# Designing a minibinder for an Acidovorax Fis family transcriptional regulator

Target, a Fis family transcriptional regulator from Acidovorax: MADLTLERLRELLHYDPETGIFTRLIGVRGAAAGRQAGALDSYGYLRMSIDSKRYKNHRVAWFYVHGKWPAMMLDHINQVKTDNRIANLREVTASENVQNTSLMANNTSGYRGVTWSKKKQRWKAQIAVNQKRIVLGHFDTAEGAFMAYAKAANAIHTHNPNAAVVP

Starting binder: SSELEDLVTLAAIVLVKLYQKDPEKANKIIDEHNAKVDSEDHTAEKMREFLSYLKANFPELVAQAEEIMQ

Structure prediction before any mutation:
Amino acid sequence: MADLTLERLRELLHYDPETGIFTRLIGVRGAAAGRQAGALDSYGYLRMSIDSKRYKNHRVAWFYVHGKWPAMMLDHINQVKTDNRIANLREVTASENVQNTSLMANNTSGYRGVTWSKKKQRWKAQIAVNQKRIVLGHFDTAEGAFMAYAKAANAIHTHNPNAAVVP
Amino acid sequence: SSELEDLVTLAAIVLVKLYQKDPEKANKIIDEHNAKVDSEDHTAEKMREFLSYLKANFPELVAQAEEIMQ
Repeated sequence: MADLTLERLRELLHYDPETGIFTRLIGVRGAAAGRQAGALDSYGYLRMSIDSKRYKNHRVAWFYVHGKWPAMMLDHINQVKTDNRIANLREVTASENVQNTSLMANNTSGYRGVTWSKKKQRWKAQIAVNQKRIVLGHFDTAEGAFMAYAKAANAIHTHNPNAAVVP
Repeated sequence: SSELEDLVTLAAIVLVKLYQKDPEKANKIIDEHNAKVDSEDHTAEKMREFLSYLKANFPELVAQAEEIMQ
């Protein structure tokens, strides 16, 4: 299937940046023209189908406004996952995501995704994607654990942009 | 270091893709993986074994993940 173009997106949907709402301009099976597009997924995000592919509404909003897909994860500034006003969205790099959270979490480990394992006597690296936690491994240093986290986070975000990667 | 990091990254990509396709199966496999990593010494050999399991059961997802890693 061809990738979604901005021209095609604007033929099918209207996005209102002040409300964050997509409205269908052309009806599809089960959703008439004039209806709001998007339904909650199991993780609390709005998702919609466009040309038989599923997309997260907030990522489509970014594409609609800026003409290109976000390079990294998008963050909801007010933490409300359904508030997709463009002013409530910001692009977060993998490095910024890790560093800012470590500082804000009062640095109990110093690194996002990294905790001390008493059982292993080593640093445990974990990544949460779509609210499912995957253990990446145990490492001799906190820095080593963080490098594994950061590499996985960057790879997942860059090559699976519709996945929510939680720091 | 870099081999284990690459193996772990590849596995994570496959599990994310599986989760999008079949979340219940992915959850079971992730839970079993997490339990093994927490209970045993986590080595590149054990990660290669896990990737072999994923390749045997989900060859298309592994191929996609391998292409991403290039």

All structures and outcomes here come from computational prediction, and real binding may differ.

## Trial 1: H33I/H42S/I68T

H33I/H42S/I68T sharply reduced predicted binding relative to the starting design. Binder H33, in helix 2, had hydrogen-bonded to the backbone of target V135, while loop residue H42 lay against target G137 and I68, in helix 4, against target H159. The variant could not be placed reliably. Isoleucine cannot make that hydrogen bond and the other replacements are smaller, so any of them could have contributed.

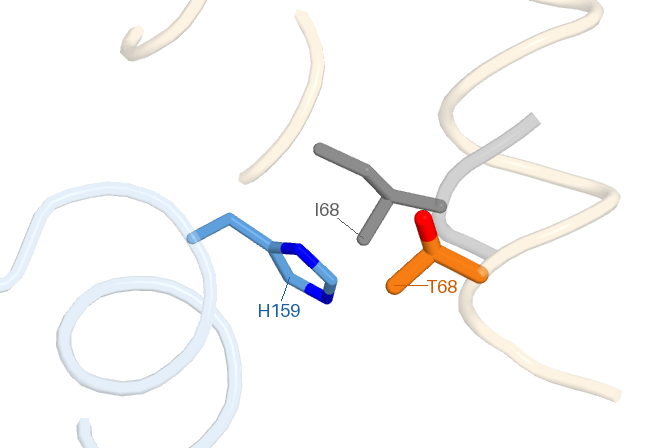
I68T near target H159, with the old side chain gray, the new one orange and target residues blue. Here and below, any dashes link polar atoms that lie close in one sampled model; the text follows the consensus of the predictions, so the two can differ.

## Trial 2: L15F/D38E

L15F/D38E improved predicted binding and became the incumbent. In helix 1, F15 met target I134 as leucine had, but with a broader hydrophobic face. In helix 2, E38 kept the salt bridge to target K124 and added a backbone hydrogen bond to target K120. These changes apparently outweighed the loss of binder Q20's hydrogen bond to target N160 and binder I30's contact with target I134.

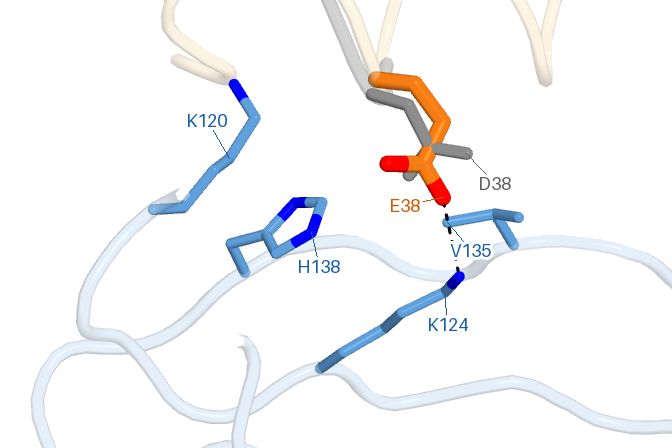
D38E with target K120, K124, V135 and H138.

## Trial 3: N34I/E40D

N34I/E40D was predicted to be severely damaging. Binder N34, in helix 2, had hydrogen-bonded to the backbone of target strand residues R133 and V135, and loop residue E40 had made a backbone hydrogen bond to target K120. No dependable complex emerged. An asparagine amide suits exposed strand backbone, whereas isoleucine offers it no polar partner, making N34I the likelier cause.

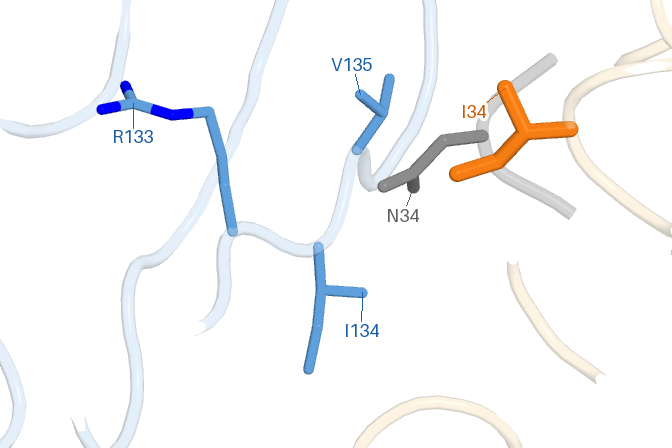
N34I laid onto the incumbent's pose, beside target R133, I134 and V135.

## Trial 4: V8T/I13V

V8T/I13V ranked higher and was carried forward. Both helix 1 positions kept their partners, T8 against target L136 and V13 against target A155, while binder E5 lost contact with target A148. Threonine is about the size of valine, and valine is a slightly trimmed isoleucine, so the fit changed little. The contacts do not explain the gain.

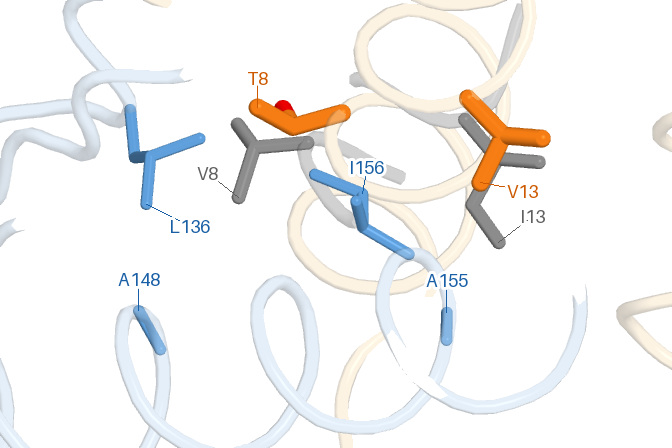
V8T and I13V with target L136, A148, A155 and I156.

## Trial 5: A12T/N34L

With A12T/N34L, the design ranked far lower and had no credible binding geometry. Binder A12, in helix 1, had rested against target I134, where a branched threonine may have been too bulky. Leucine at binder position 34 resembles asparagine in shape but cannot reproduce its hydrogen bonds to the backbone of target R133 and V135.

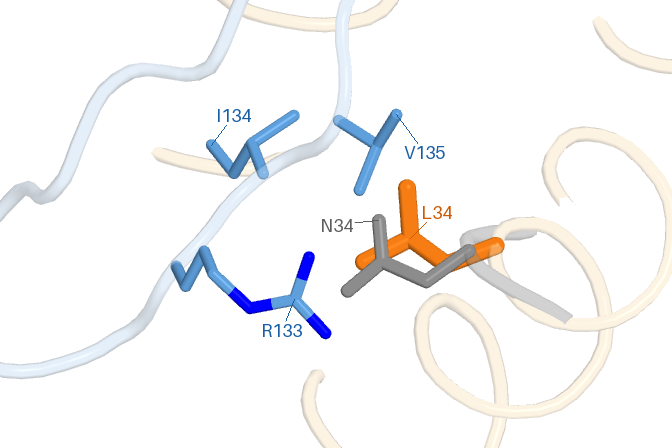
N34L superposed on the incumbent's pose, with target R133, I134 and V135.

## Trial 6: A12G/N27D/E40P

A12G/N27D/E40P was predicted to be advantageous and became the incumbent. Binder N27, in helix 2, had touched and hydrogen-bonded to target K132; D27 formed a salt bridge and a backbone hydrogen bond with it. G12 only grazed target I134, V135 and L136, and P40 gave up the loop's hydrogen bond from that position to target K120.

The binder also shifted. Its T9 gained a backbone-to-backbone hydrogen bond with target L136, and its E5 a salt bridge with target R122, albeit near the like-charged target D140. Binder S1 and D6 let go of target K151, and T8 left target L136. Removing the methyl group at position 12 may have let helix 1 approach the strand, though no mutation was tested alone.

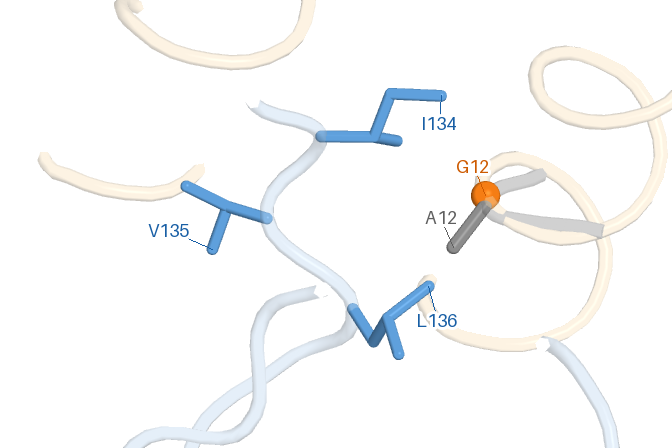
A12G with target I134, V135 and L136, the old binder laid onto the new pose.

## Trial 7: G12A/V13I

Reverting both helix 1 positions with G12A/V13I greatly impaired predicted binding. Like glycine, A12 only brushed the target strand, at I134 and L136. V13 had come to rest against target A152, whereas I13 met target A155, and binder M69 lost its packing against target K151. Both larger residues had been accommodated earlier, so the shifted arrangement may have left less room for them.

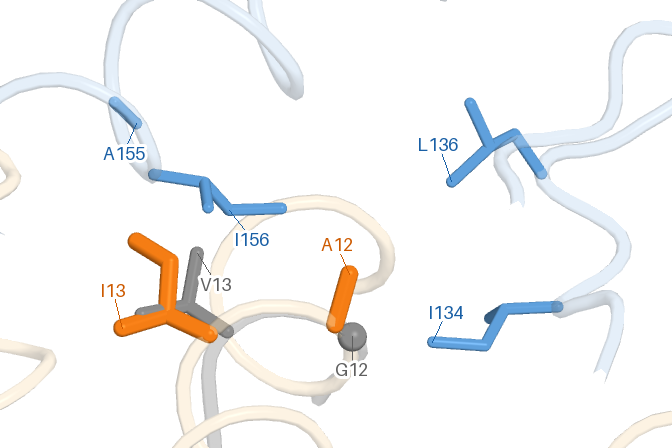
G12A and V13I with target I134, L136, A155 and I156, the old binder laid onto the new pose.

## Trial 8: E5L/Y19H

Predicted binding fell steeply with E5L/Y19H, both in helix 1. E5 had paired with target R122 and leaned on target F139; L5 instead lay against target A148 and K151. Y19 had covered target V129 and K132, but H19 merely skimmed target N130. Binder D27 also lost its polar bonds to target K132, and V16 left target I134. The lost charge pairs plausibly outweighed a new hydrogen bond from binder E38 to target H138.

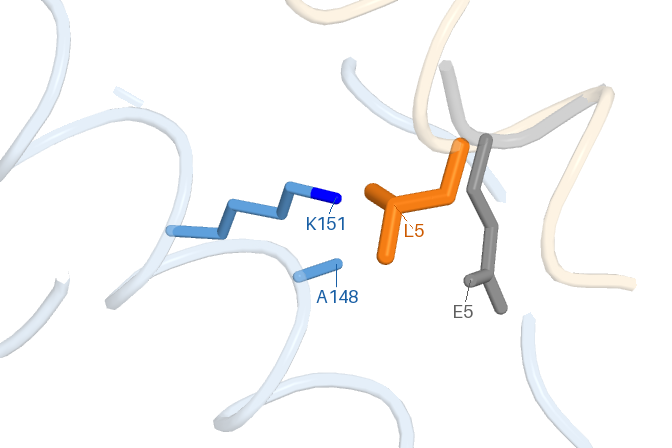
E5L with target A148 and K151, the old binder laid onto the new pose.

## Trial 9: F15V/S39D

F15V/S39D left predicted binding essentially unchanged, and the incumbent stayed. Binder V15 still reached target I134, suggesting that an aromatic ring was not required. In the loop, D39 kept serine's backbone hydrogen bond to target K120, an interaction that need not depend on the side chain. Binder D27 lost its backbone hydrogen bond to target K132 at no evident net cost.

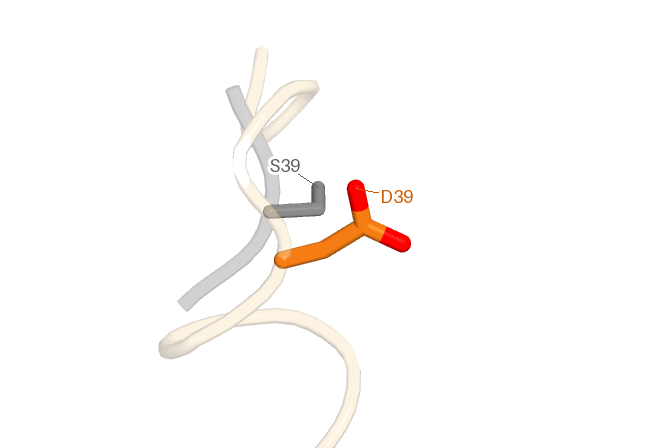
S39D, with no target residue close enough to be drawn.

## Trial 10: Y19H/Q20M

Y19H/Q20M was predicted to be tolerated, ranking about level with the incumbent, which was retained. This time binder H19 kept tyrosine's contacts with target V129 and K132 and hydrogen-bonded to the V129 backbone. Binder Q20 had met only target I156, while the flexible, hydrophobic M20 also reached target V129 and H159, without a net gain. Histidine's acceptability here points toward E5L as the problem in trial 8, unless M20 compensated.

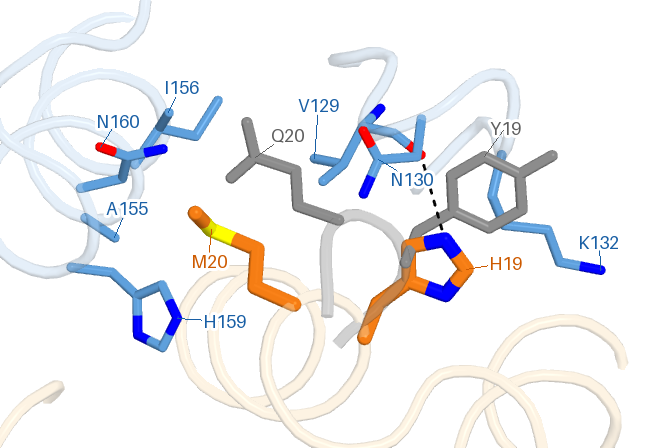
Y19H and Q20M with target V129, N130, K132, I156 and H159.

## Trial 11: V13Q/E38R

V13Q/E38R ranked far below the incumbent, and its position on the target was uncertain. Glutamine put a longer, polar side chain where binder V13 had fitted against target A152. Arginine reversed the charge of binder E38, so its salt bridge with target K124 would be expected to give way to repulsion. Either change could have disrupted the interface.

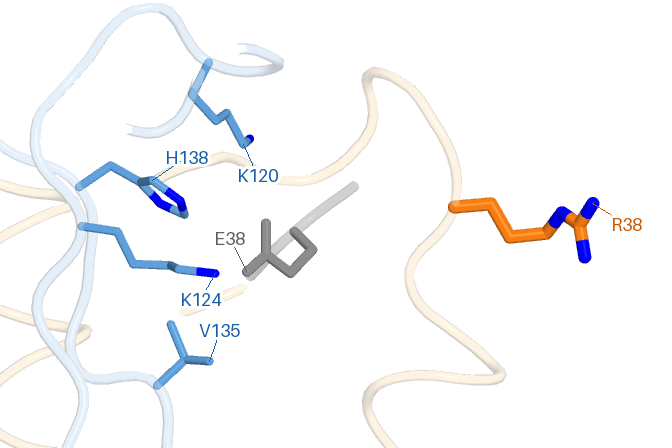
E38R laid onto the incumbent's pose, with target K120, K124, V135 and H138.

## Trial 12: Q20S/E38Q/M69E

Q20S/E38Q/M69E was predicted to impair binding heavily. Binder S20 no longer reached target I156, and neutral Q38 traded the salt bridge with target K124 for glancing contacts. In helix 4, M69 had lain against target K151 and made a backbone hydrogen bond to it; E69 formed a salt bridge instead. The binder moved and lost the bond between its T9 and target L136, losses that the new charge pair apparently could not offset.

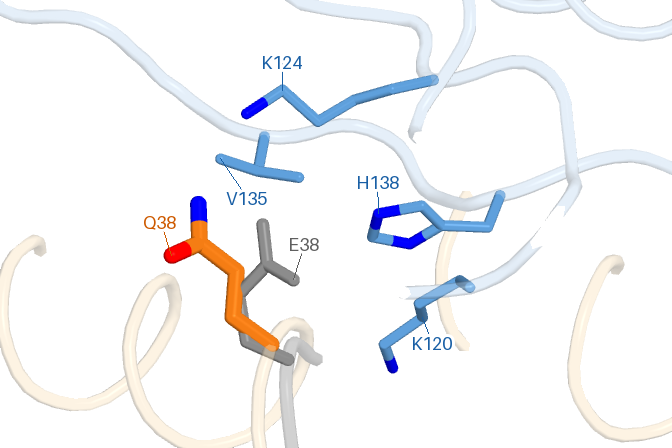
E38Q with target K120, K124, V135 and H138.

## Trial 13: E5R/E38V

E5R/E38V caused a large reduction in predicted binding and left no well-defined complex. Binder E5 and E38 had formed salt bridges with target R122 and K124, respectively. R5 would confront a like charge at R122, even with target D140 nearby, and V38 could neither pair with a lysine nor match glutamate's reach.

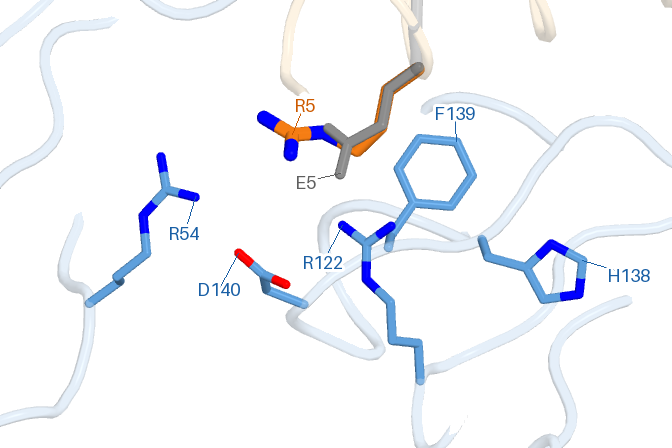
E5R superposed on the incumbent's pose, with target R54, R122, H138, F139 and D140.

## Trial 14: V13W/Q20W/N34A

V13W/Q20W/N34A also ranked far lower, without a trustworthy binding mode. The tryptophans added considerable bulk to helix 1, where binder V13 and Q20 had met target A152 and I156. Alanine removed the amide through which binder N34 held the backbone of target R133 and V135. Crowding and lost hydrogen bonds were both plausible causes.

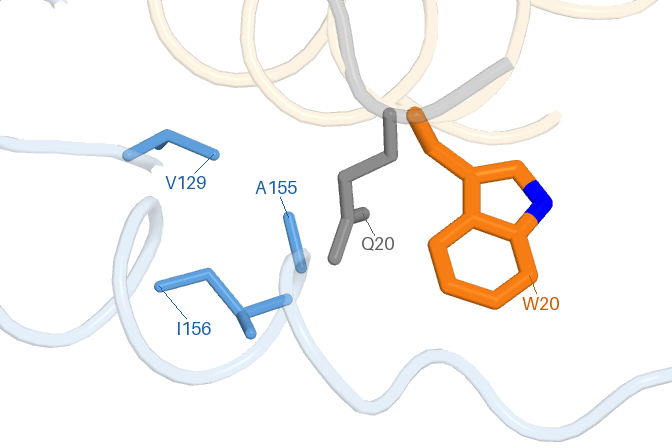
Q20W laid onto the incumbent's pose, with target V129, A155 and I156.

## Trial 15: D27K/I68M

Predicted binding was much reduced by D27K/I68M. Binder D27 had been bonded to target K132 and I68 had rested against target K151 and A155, but neither replacement kept a persistent contact. The binder shifted, and its M69 lost the backbone hydrogen bond to target K151. Repulsion between the lysines was a likely factor, although methionine may also have fitted less well than isoleucine.

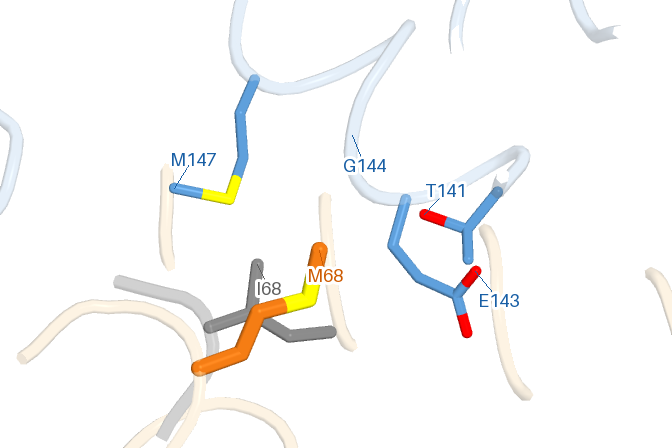
I68M with target T141, E143, G144 and M147, the old binder laid onto the new pose.

## Trial 16: H33N/V37A

H33N/V37A was predicted to be highly damaging, and the model could not settle on a placement. Both helix 2 residues had engaged target V135, H33 by hydrogen-bonding to its backbone and V37 by packing against it; V37 also made a backbone hydrogen bond to target K120. Asparagine can hydrogen-bond but may have been too short, while alanine offered less hydrophobic surface.

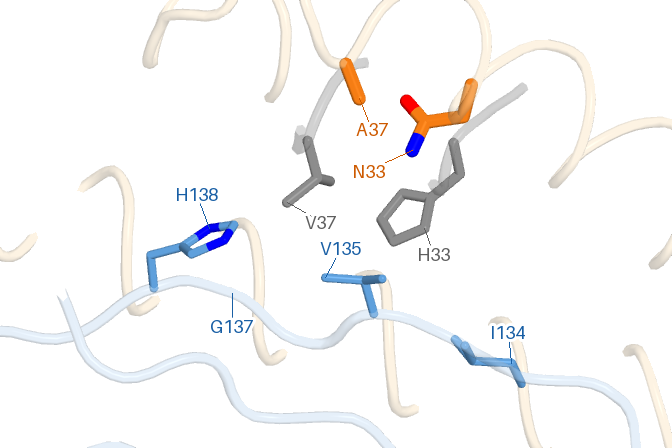
H33N and V37A laid onto the incumbent's pose, with target I134, V135, G137 and H138.

## Trial 17: D6S/N34I

D6S/N34I ranked far lower and yielded no reliable complex. Binder D6, in helix 1, had no lasting target contact in the incumbent, whereas N34 hydrogen-bonded to the backbone of target R133 and V135. Loss of the amide was therefore the more probable cause, consistent with every other replacement of N34, although each came with additional mutations.

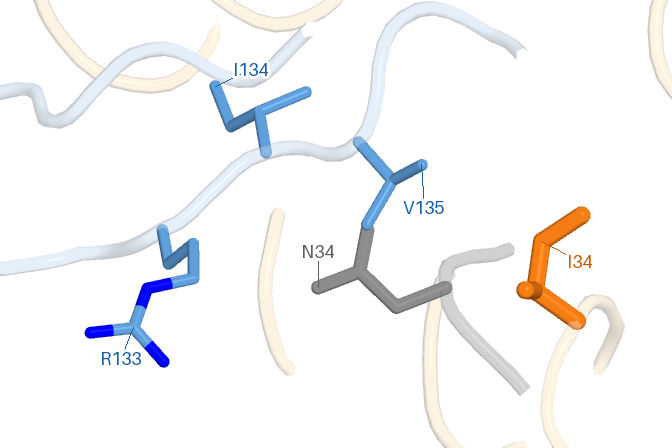
N34I superposed on the incumbent's pose, beside target R133, I134 and V135.

## The best design

The incumbent from trial 6 was best overall, carrying V8T/A12G/I13V/L15F/N27D/D38E/E40P. It ranked far higher than the start, and its interface was predicted with confidence.

Final binder: SSELEDLTTLAGVVFVKLYQKDPEKADKIIDEHNAKVESPDHTAEKMREFLSYLKANFPELVAQAEEIMQ

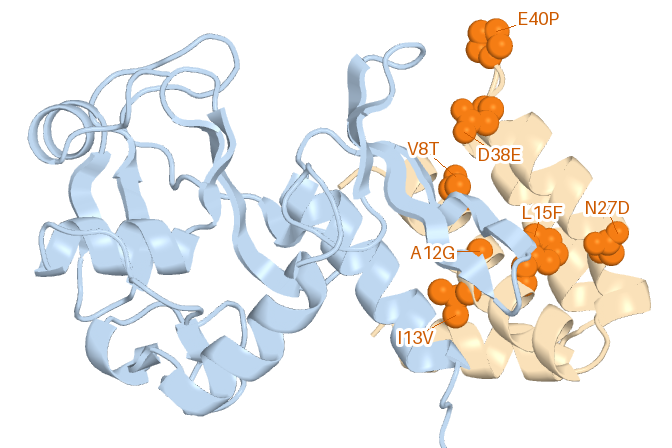
The final complex, with the target pale blue, the binder pale orange and side chains that differ from the start as orange spheres.

## What this target wants from a binder

The predictions favor polar partners for the target's strand backbone from R133 to L136, supplied by binder N34, H33 and T9, with V37 against target V135. They also favor acidic residues facing the target's positive charges: binder E5 at R122, E38 at K124, and D27 and D31 at K132.

Along helix 1, the favored design had small residues at G12 and V13 and hydrophobic ones at F15 and V16, around target V129, I134, A152, A155 and I156. Binder I68 and M69 covered target K151, with I68 also meeting A155. There appeared to be latitude for valine at binder position 15, histidine at 19, methionine at 20 and aspartate at 39.

The predictions argue against replacing binder N34 with a nonpolar residue, shortening H33 and V37, neutralizing or reversing the charge at positions 5, 27 and 38, or enlarging positions 12 and 13. Because mutations always came in combination, these preferences remain inferences from recurring patterns and modelled contacts.